Side-chain swaps in a nanobody designed against ribosomal protein bL21

The target is large ribosomal subunit protein bL21 from the FCB group of bacteria, possibly a single domain of it.

Target sequence: MYAIVEIAGQQFKVEKDQNLFVHRLNAHNEGESLSFDKVLLVDNGGNVKVGTPTVEGAKVTATVLEHLKGDKVIVFKKKRRKGYQKQNGHRQQFTKIKIDGITA

Starting nanobody, numbered sequentially like the target rather than by an antibody scheme: QVQLQESGGGLVQAGGSLRLSCAASGRTSSIFMRGWFRKAPGKEREFVAAIFYIFGDDYYADSVKGRFAFSRDNAKNTVYLQMNSLKPEDTAVYYCVAYTTSLDGGHPNGNYYYWGQGTQVTVSS

Predicted starting complex, target first:
């Protein structure tokens, strides 16, 4: 069983017990349980449901494992700083989460 | 803004075939999903087929698996639905959809979901 879910503006294909790196979830602490309801697709053993735009009643639950700052980022085509802030303008900020389950 | 135009619907006998087309125009570079839904009279709109471009996989409803095939022509920003072995229960208005992501200043601004006007498919027994 897997789902396609939108987290922090990006789409991810997820399954139970998977670890993901998503854009930093600033409002949430390490160890916190989260629920994502922007589920675009659920595939349950070949039975596919696609939302219009979201699958009604579907949720993806996850636990925040850690917040990370990228200290080494290879950015092809756009290596230049954008000039937002010198100290962390080009540090990519991520949150590692564990997918606890998919309710559909 | 994305505009979708379906074509290829019509009347066909059971067992026959049709190919639907959906051309996209406008700001198509942010499309991450294209798909087909259908609505029969007295029924809710139902999923038929889709592709999520970043994953490259095709998805089908159980009722059409093995009979319908999704394809695309990226140069024309067009997706197709080849419908074979048509049954009277396939009679519906078929809508194409496109899901897009909009970015503002390098940050996600939201997702936008566009629907075509629909094309009628009628399968006679």
């Amino acid at each position: 069983m897997y789902a396609i879910v939108e987290i922090a503006g990006q789409q991810f294909k997820v399954e139970k017990d998977q670890n993901l790196f998503v854009h930093r979830l600033n409002a949430h602490n390490e160890g916190e349980s989260l629920s994502f309801d922007k589920v675009l697709l659920v595939d349950n053993g070949g039975n596919v449901k696609v939302g219009t735009p979201t699958v009604e009643g579907a949720k993806v639950t996850a636990t925040v494992l850690e917040h990370l700052k990228g200290d080494k980022v290879i950015v092809f085509k756009k290596k230049r700083r954008k000039g937002y802030q010198k100290q962390n303008g080009h540090r990519q900020q991520f949150t590692k989460i564990k997918i606890d389950g998919i309710t559909a | 803004q994305v505009q979708l135009q379906e074509s290829g619907g019509g009347l066909v006998q059971a067992g026959g075939s049709l190919r639907l087309s959906c051309a996209a125009s406008g700001r198509t570079s942010s499309i991450f999903m294209r798909g087909w839904f259908r609505k029969a009279p007295g029924k809710e709109r139902e999923f038929v087929a889709a592709i999520f471009y970043i994953f490259g996989d095709d998805y089908y409803a159980d009722s059409v698996k093995g009979r319908f095939a999704f394809s695309r022509d990226n140069a024309k920003n067009t997706v197709y639905l080849q419908m074979n072995s048509l049954k009277p229960e396939d009679t519906a208005v078929y809508y194409c959809v496109a899901y897009t992501t909009s970015l503002d200043g390098g940050h996600p601004n939201g997702n936008y979901y566009y629907w075509g006007q629909g094309t009628q498919v009628t399968v006679s027994s």

All structures and outcomes here come from computational prediction and assessment of the binding interface, not from measurement.

Trial 1 combines D57->L and Y99->T in the starting design, the first incumbent. In CDR2, D57 forms a salt bridge with target K13, while in CDR3, Y99 hydrogen-bonds to the backbone of target G51 and rests against P53. The variant is expected to be a weaker binder. It cannot be placed reliably on the target. Leucine cannot pair with a lysine's charge and threonine has less reach than tyrosine, so either swap could be responsible.

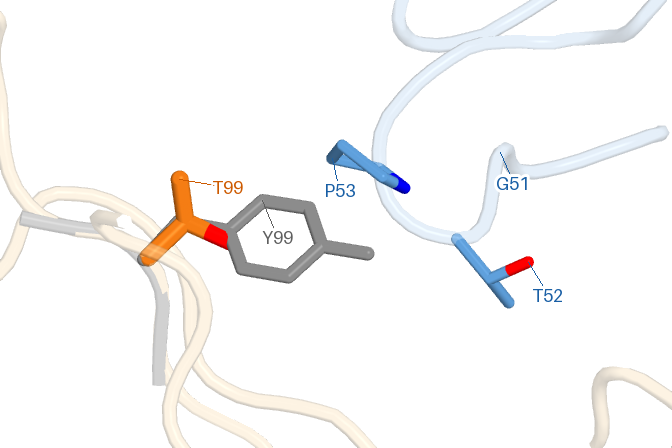
Y99->T near target G51, T52 and P53, overlaid on the incumbent's pose, with the old side chain gray, the new one orange and target residues blue. Dashes in these pictures mark polar contacts in a single prediction; only those that persist from model to model count as bonds in the text.

Trial 2 makes Y59->K and Y99->F. The CDR2 residue Y59 lies against target Y2, I4, L41 and V48, and Y99 meets target G51 and P53. The pair is predicted to be deleterious, and the binding geometry becomes uncertain. Lysine may sit poorly on this hydrophobic patch, near the like charge of target K13, while phenylalanine lacks the tyrosine hydroxyl.

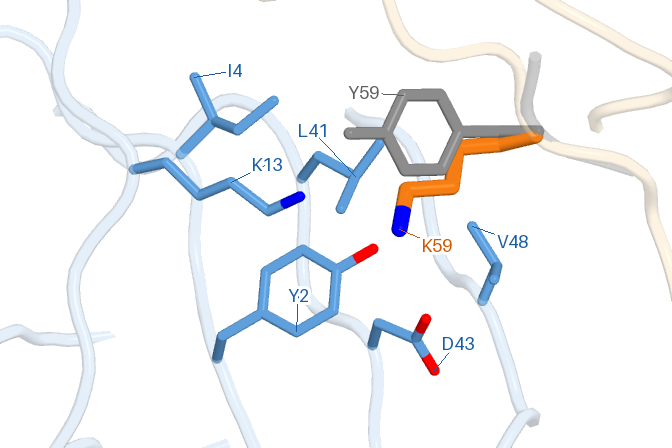
Y59->K among target Y2, I4, K13, L41 and V48, overlaid on the incumbent's pose.

Trial 3 introduces F52->L and Y113->Q. F52 in CDR2 contacts target I4, L40 and L41, and Y113 in CDR3 contacts target P53. This design scores below the incumbent. No dependable pose emerges, perhaps because leucine covers the aliphatic patch less fully or because glutamine suits the proline poorly.

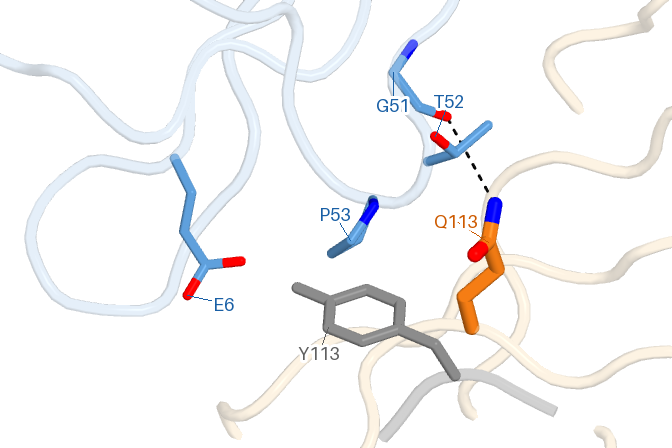
Y113->Q near target G51, T52 and P53.

Trial 4 applies Y59->W and Y99->E, replacing the tyrosines that face the target's hydrophobic patch and its G51–P53 loop, respectively. A weaker binder is expected, again with no settled orientation. Tryptophan may crowd the patch, and glutamate has no evident positive partner on that loop.

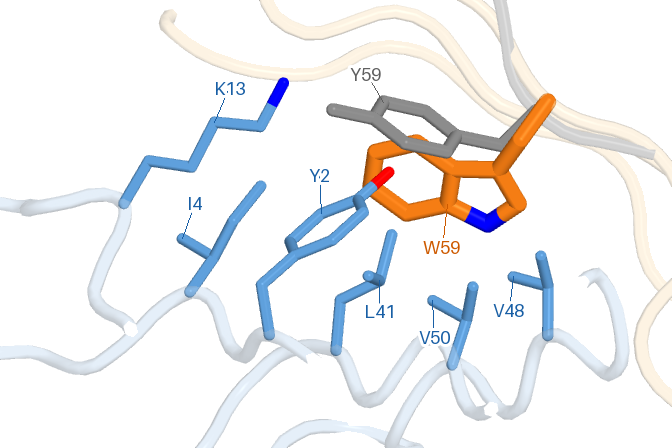
Y59->W among target Y2, I4, L41, V48 and V50, overlaid on the incumbent's pose.

Trial 5 pairs I54->V in CDR2 with G105->N in CDR3. I54 only grazes target Q11, and G105 makes no persistent contact. The swaps are predicted to be neutral and are not kept. Neither new residue engages the target consistently, so little seems to be gained or lost.

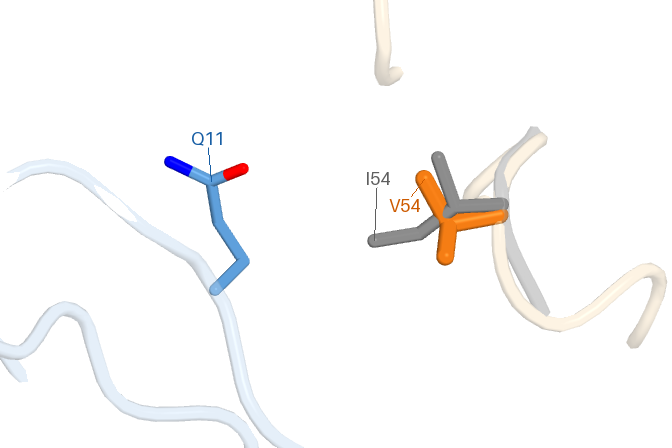
I54->V near target Q11.

Trial 6 makes the single swap N109->T, at a CDR3 position with no sustained target contact. The variant scores above the incumbent and replaces it. T109 also stays clear of the target, so the contacts do not explain the gain. An effect on loop shape is possible.

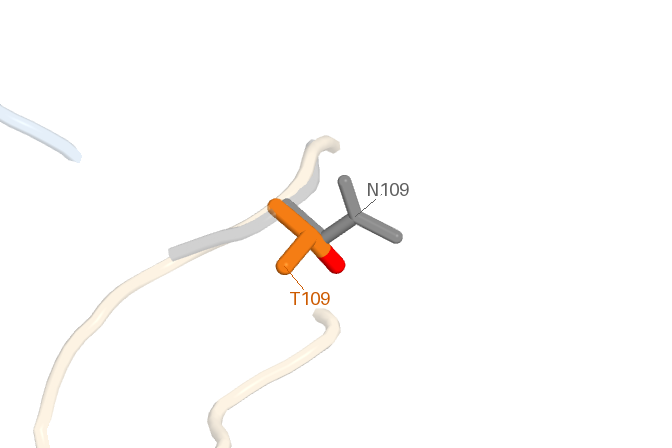
N109->T, with no target residue close enough to be drawn.

Trial 7 combines Y59->I and Y113->M. In the new incumbent, Y59 hydrogen-bonds to target K13 as well as covering the hydrophobic patch, and Y113 still leans on target P53. The combination is predicted to be deleterious and yields no trustworthy pose. Both replacements are nonpolar, which suggests that hydrophobicity alone is insufficient at one or both sites.

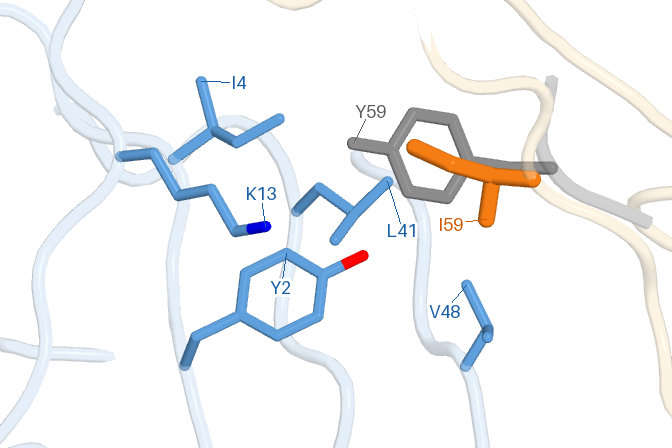
Y59->I among target Y2, I4, K13, L41 and V48.

Trial 8 makes Y59->W and N111->K. Y59 contacts the patch and target K13, while N111 in CDR3 hydrogen-bonds to target E6. The result is expected to be a much weaker binder, and its placement is unresolved. A lysine near a glutamate might seem attractive, but any such benefit appears outweighed by a poor fit of one or both larger side chains.

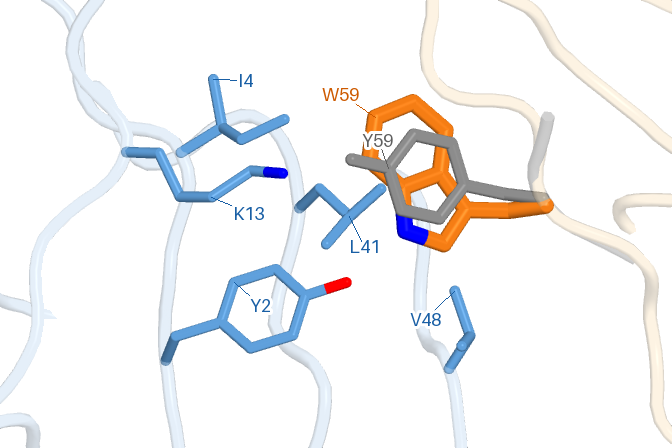
Y59->W among target Y2, I4, K13, L41 and V48, overlaid on the incumbent's pose.

Trial 9 introduces D57->F and Y59->A. Both original residues interact with target K13, and Y59 also covers the neighboring nonpolar surface. The design scores far below the incumbent, with no reliable docking. Removing both polar partners of K13 together with most of the side chain at binder position 59 is a plausible cause.

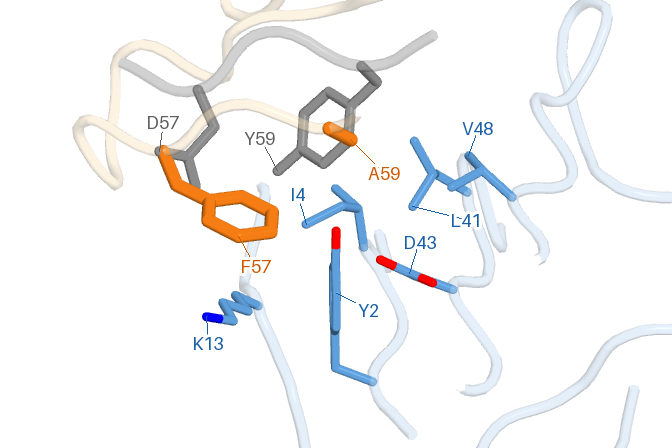
Y59->A and D57->F near target Y2, I4, K13, L41 and V48.

Trial 10 makes N111->L alone, replacing the asparagine that hydrogen-bonds to target E6. The swap is predicted to be neutral, and the incumbent stays. L111 settles against target L40 and P53, while binder T101 gains hydrogen bonds to target E6 and Q11. These new interactions may roughly offset the lost one.

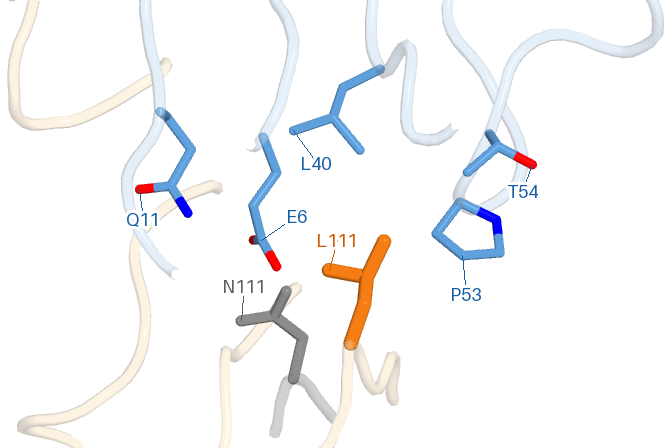
N111->L near target E6, Q11, L40 and P53.

Trial 11 pairs F52->L with Y59->F. Both original rings touch target I4 and L41, with F52 also reaching L40 and Y59 reaching Y2, V48 and K13. Binding is expected to be weaker, and the pose is uncertain. Although both swaps are conservative, one shrinks the packing surface and the other removes the hydroxyl that probably bonds to K13.

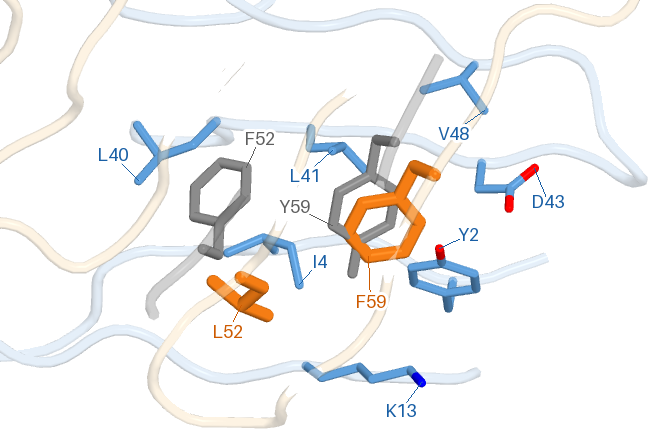
Y59->F and F52->L near target I4, K13, L40, L41 and V48.

Trial 12 applies Y99->N and Y113->A, two CDR3 positions whose tyrosines both rest on target P53 in the incumbent. The variant is expected to be a much stronger binder and becomes the incumbent. N99 hydrogen-bonds to the backbone of target G51 and retains the P53 contact, while A113 meets target T52 and P53. Binder F52, V97 and N111 gain contacts with target V50, T52 and P53, respectively, although Y59 loses target Y2. Shrinking both rings together may let the target loop sit closer, but neither swap can be credited alone.

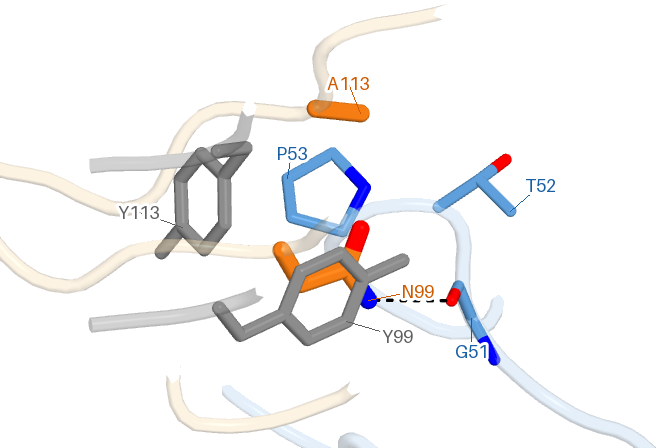
Y99->N and Y113->A beside target G51, T52 and P53.

Trial 13 makes P108->H and Y112->N in CDR3. P108 lies against target G9, and Y112 merely brushes target P53. The variant scores level with the incumbent and is set aside. H108 and N112 touch those same residues only lightly, suggesting that both positions are peripheral.

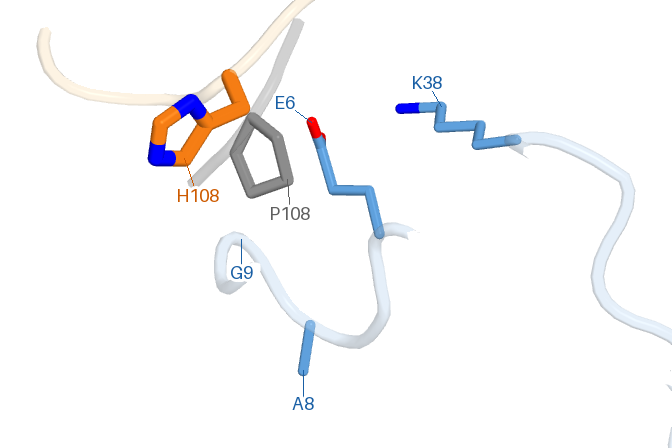
P108->H near target E6, A8, G9 and K38.

Trial 14 combines F52->M and F55->Y in CDR2. F52 now spans target I4, L40, L41 and V50, and F55 contacts target I4, Q11, F12 and K13. The pair is predicted to be strongly deleterious, leaving no well-defined complex. Methionine gives up a rigid, flat surface, and the added hydroxyl at position 55 may lack room.

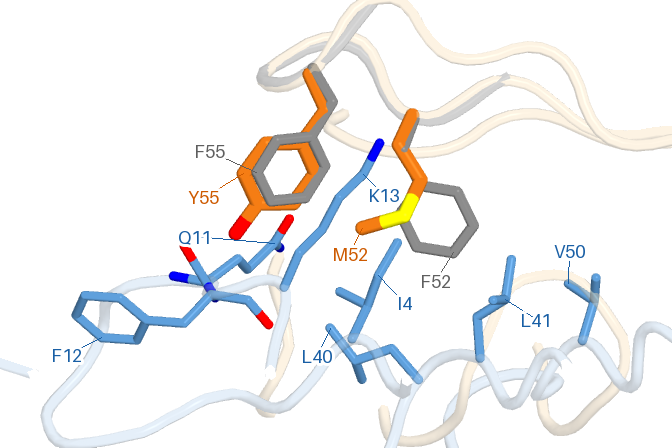
F55->Y and F52->M near target I4, F12, K13, L40 and L41, overlaid on the incumbent's pose.

Trial 15 introduces F32->Y and I54->R. F32 in CDR1 contacts target Q11 and L40, whereas I54 only skims Q11. The swaps are predicted to be beneficial and are carried forward. Y32 preserves both contacts, and R54 lies along target Q11 and hydrogen-bonds to its backbone. Binder F52 and V97 lose their contacts with target V50 and T52. The longer reach of arginine offers a likely explanation, though the tyrosine may also contribute.

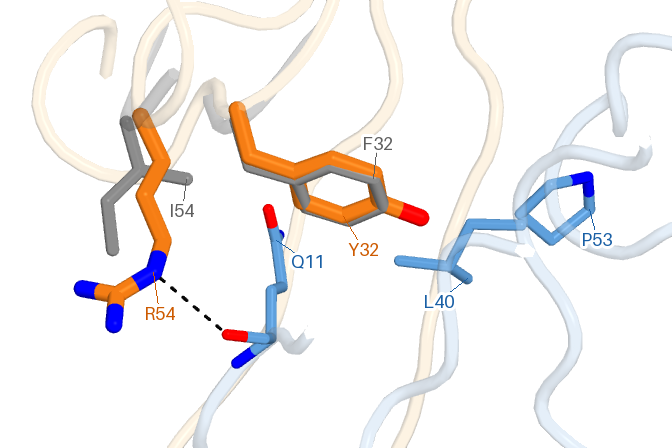
F32->Y and I54->R near target Q11 and L40.

Trial 16 makes N99->D and A113->G. N99 now hydrogen-bonds to the backbone at both target G51 and P53, and A113 contacts target T52 and P53. The design scores far below the incumbent and has no convincing pose. Aspartate cannot donate side-chain hydrogen bonds as asparagine does, while glycine removes a methyl group and loosens the backbone. Either could disturb the fit to this loop.

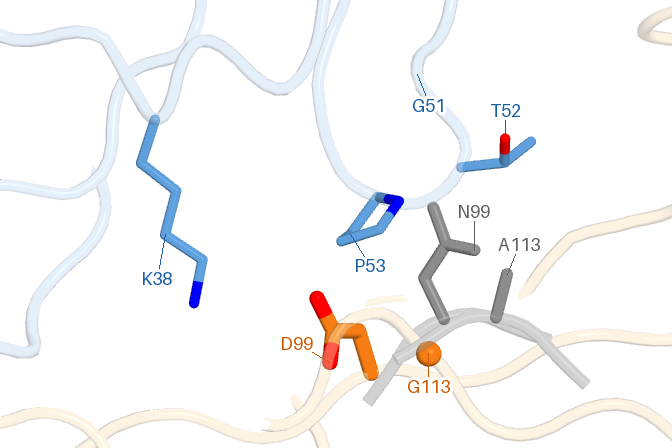
N99->D and A113->G near target G51, T52 and P53.

Trial 17 pairs T101->M with N111->L in CDR3. Both original residues hydrogen-bond to target E6, with T101 also packing against it and N111 touching target P53. A stronger binder is expected, and it becomes the incumbent. M101 lies against target E6 and G9, and L111 against target K38 and P53. Binder V97 regains target T52, while N99 loses its hydrogen bond to P53 and A113 its contact with that proline. Broader nonpolar packing apparently outweighs the lost bonds. Since N111->L was neutral on an earlier incumbent, the gain may depend on methionine or on the combination.

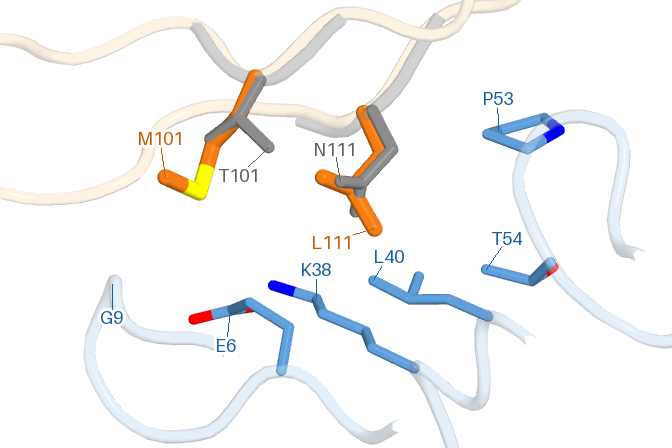
T101->M and N111->L near target E6, G9, K38 and P53.

Trial 18 applies D57->E and D58->I in CDR2. D57 forms the salt bridge with target K13, and D58 has no lasting target contact. The pair is predicted to be neutral and is not retained. E57 preserves the bridge and I58 stays off the target, while binder F37 gains contact with target V50 and Y59 loses its hydrogen bond to K13. Either acid therefore seems adequate at position 57.

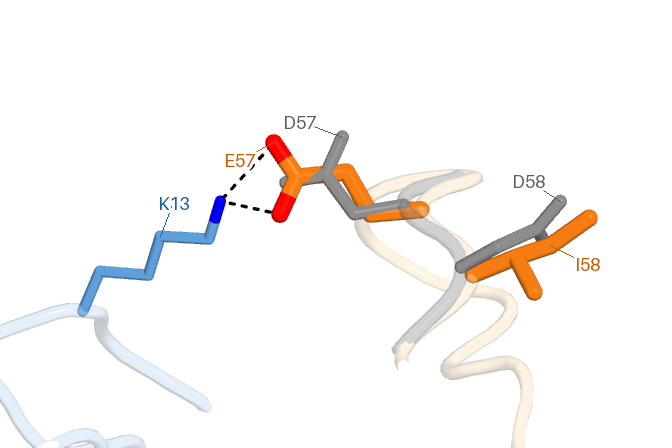
D57->E and D58->I near target K13.

The best design overall comes from trial 17 and carries F32->Y, I54->R, Y99->N, T101->M, N109->T, N111->L and Y113->A. It is expected to be a much stronger binder than the starting nanobody, and its interface is predicted with confidence.

Final sequence: QVQLQESGGGLVQAGGSLRLSCAASGRTSSIYMRGWFRKAPGKEREFVAAIFYRFGDDYYADSVKGRFAFSRDNAKNTVYLQMNSLKPEDTAVYYCVANTMSLDGGHPTGLYAYWGQGTQVTVSS

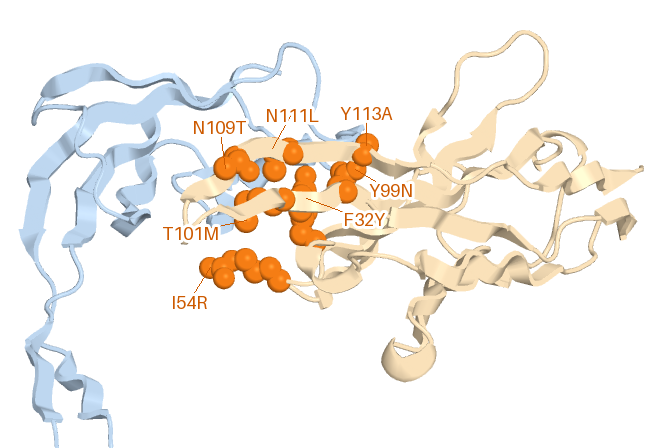
The final complex, with the target pale blue, the binder pale orange and side chains that differ from the start shown as orange spheres.

The predictions favor a binder that covers the target's hydrophobic strands with aromatic rings. Binder F52, F55 and Y59 together span target I4, F12, L40, L41, V48 and V50, supported by Y32 and framework F47. Target K13 is best met by an acid at binder position 57, and target Q11 accommodates a long hydrogen-bond donor at position 54. At the target's G51–P53 loop, the favored pairing is a neutral amide at binder position 99 with alanine at 113, flanked by V97 and framework F37 and W115 against target T52. Nonpolar M101 and L111 suit the surface around target E6, G9, K38 and P53.

The predictions disfavor replacing binder F52, F55 or Y59, removing the charge at 57, and placing an acid at 99 or glycine at 113. Each of these changes was made alongside another, so its individual cost remains uncertain.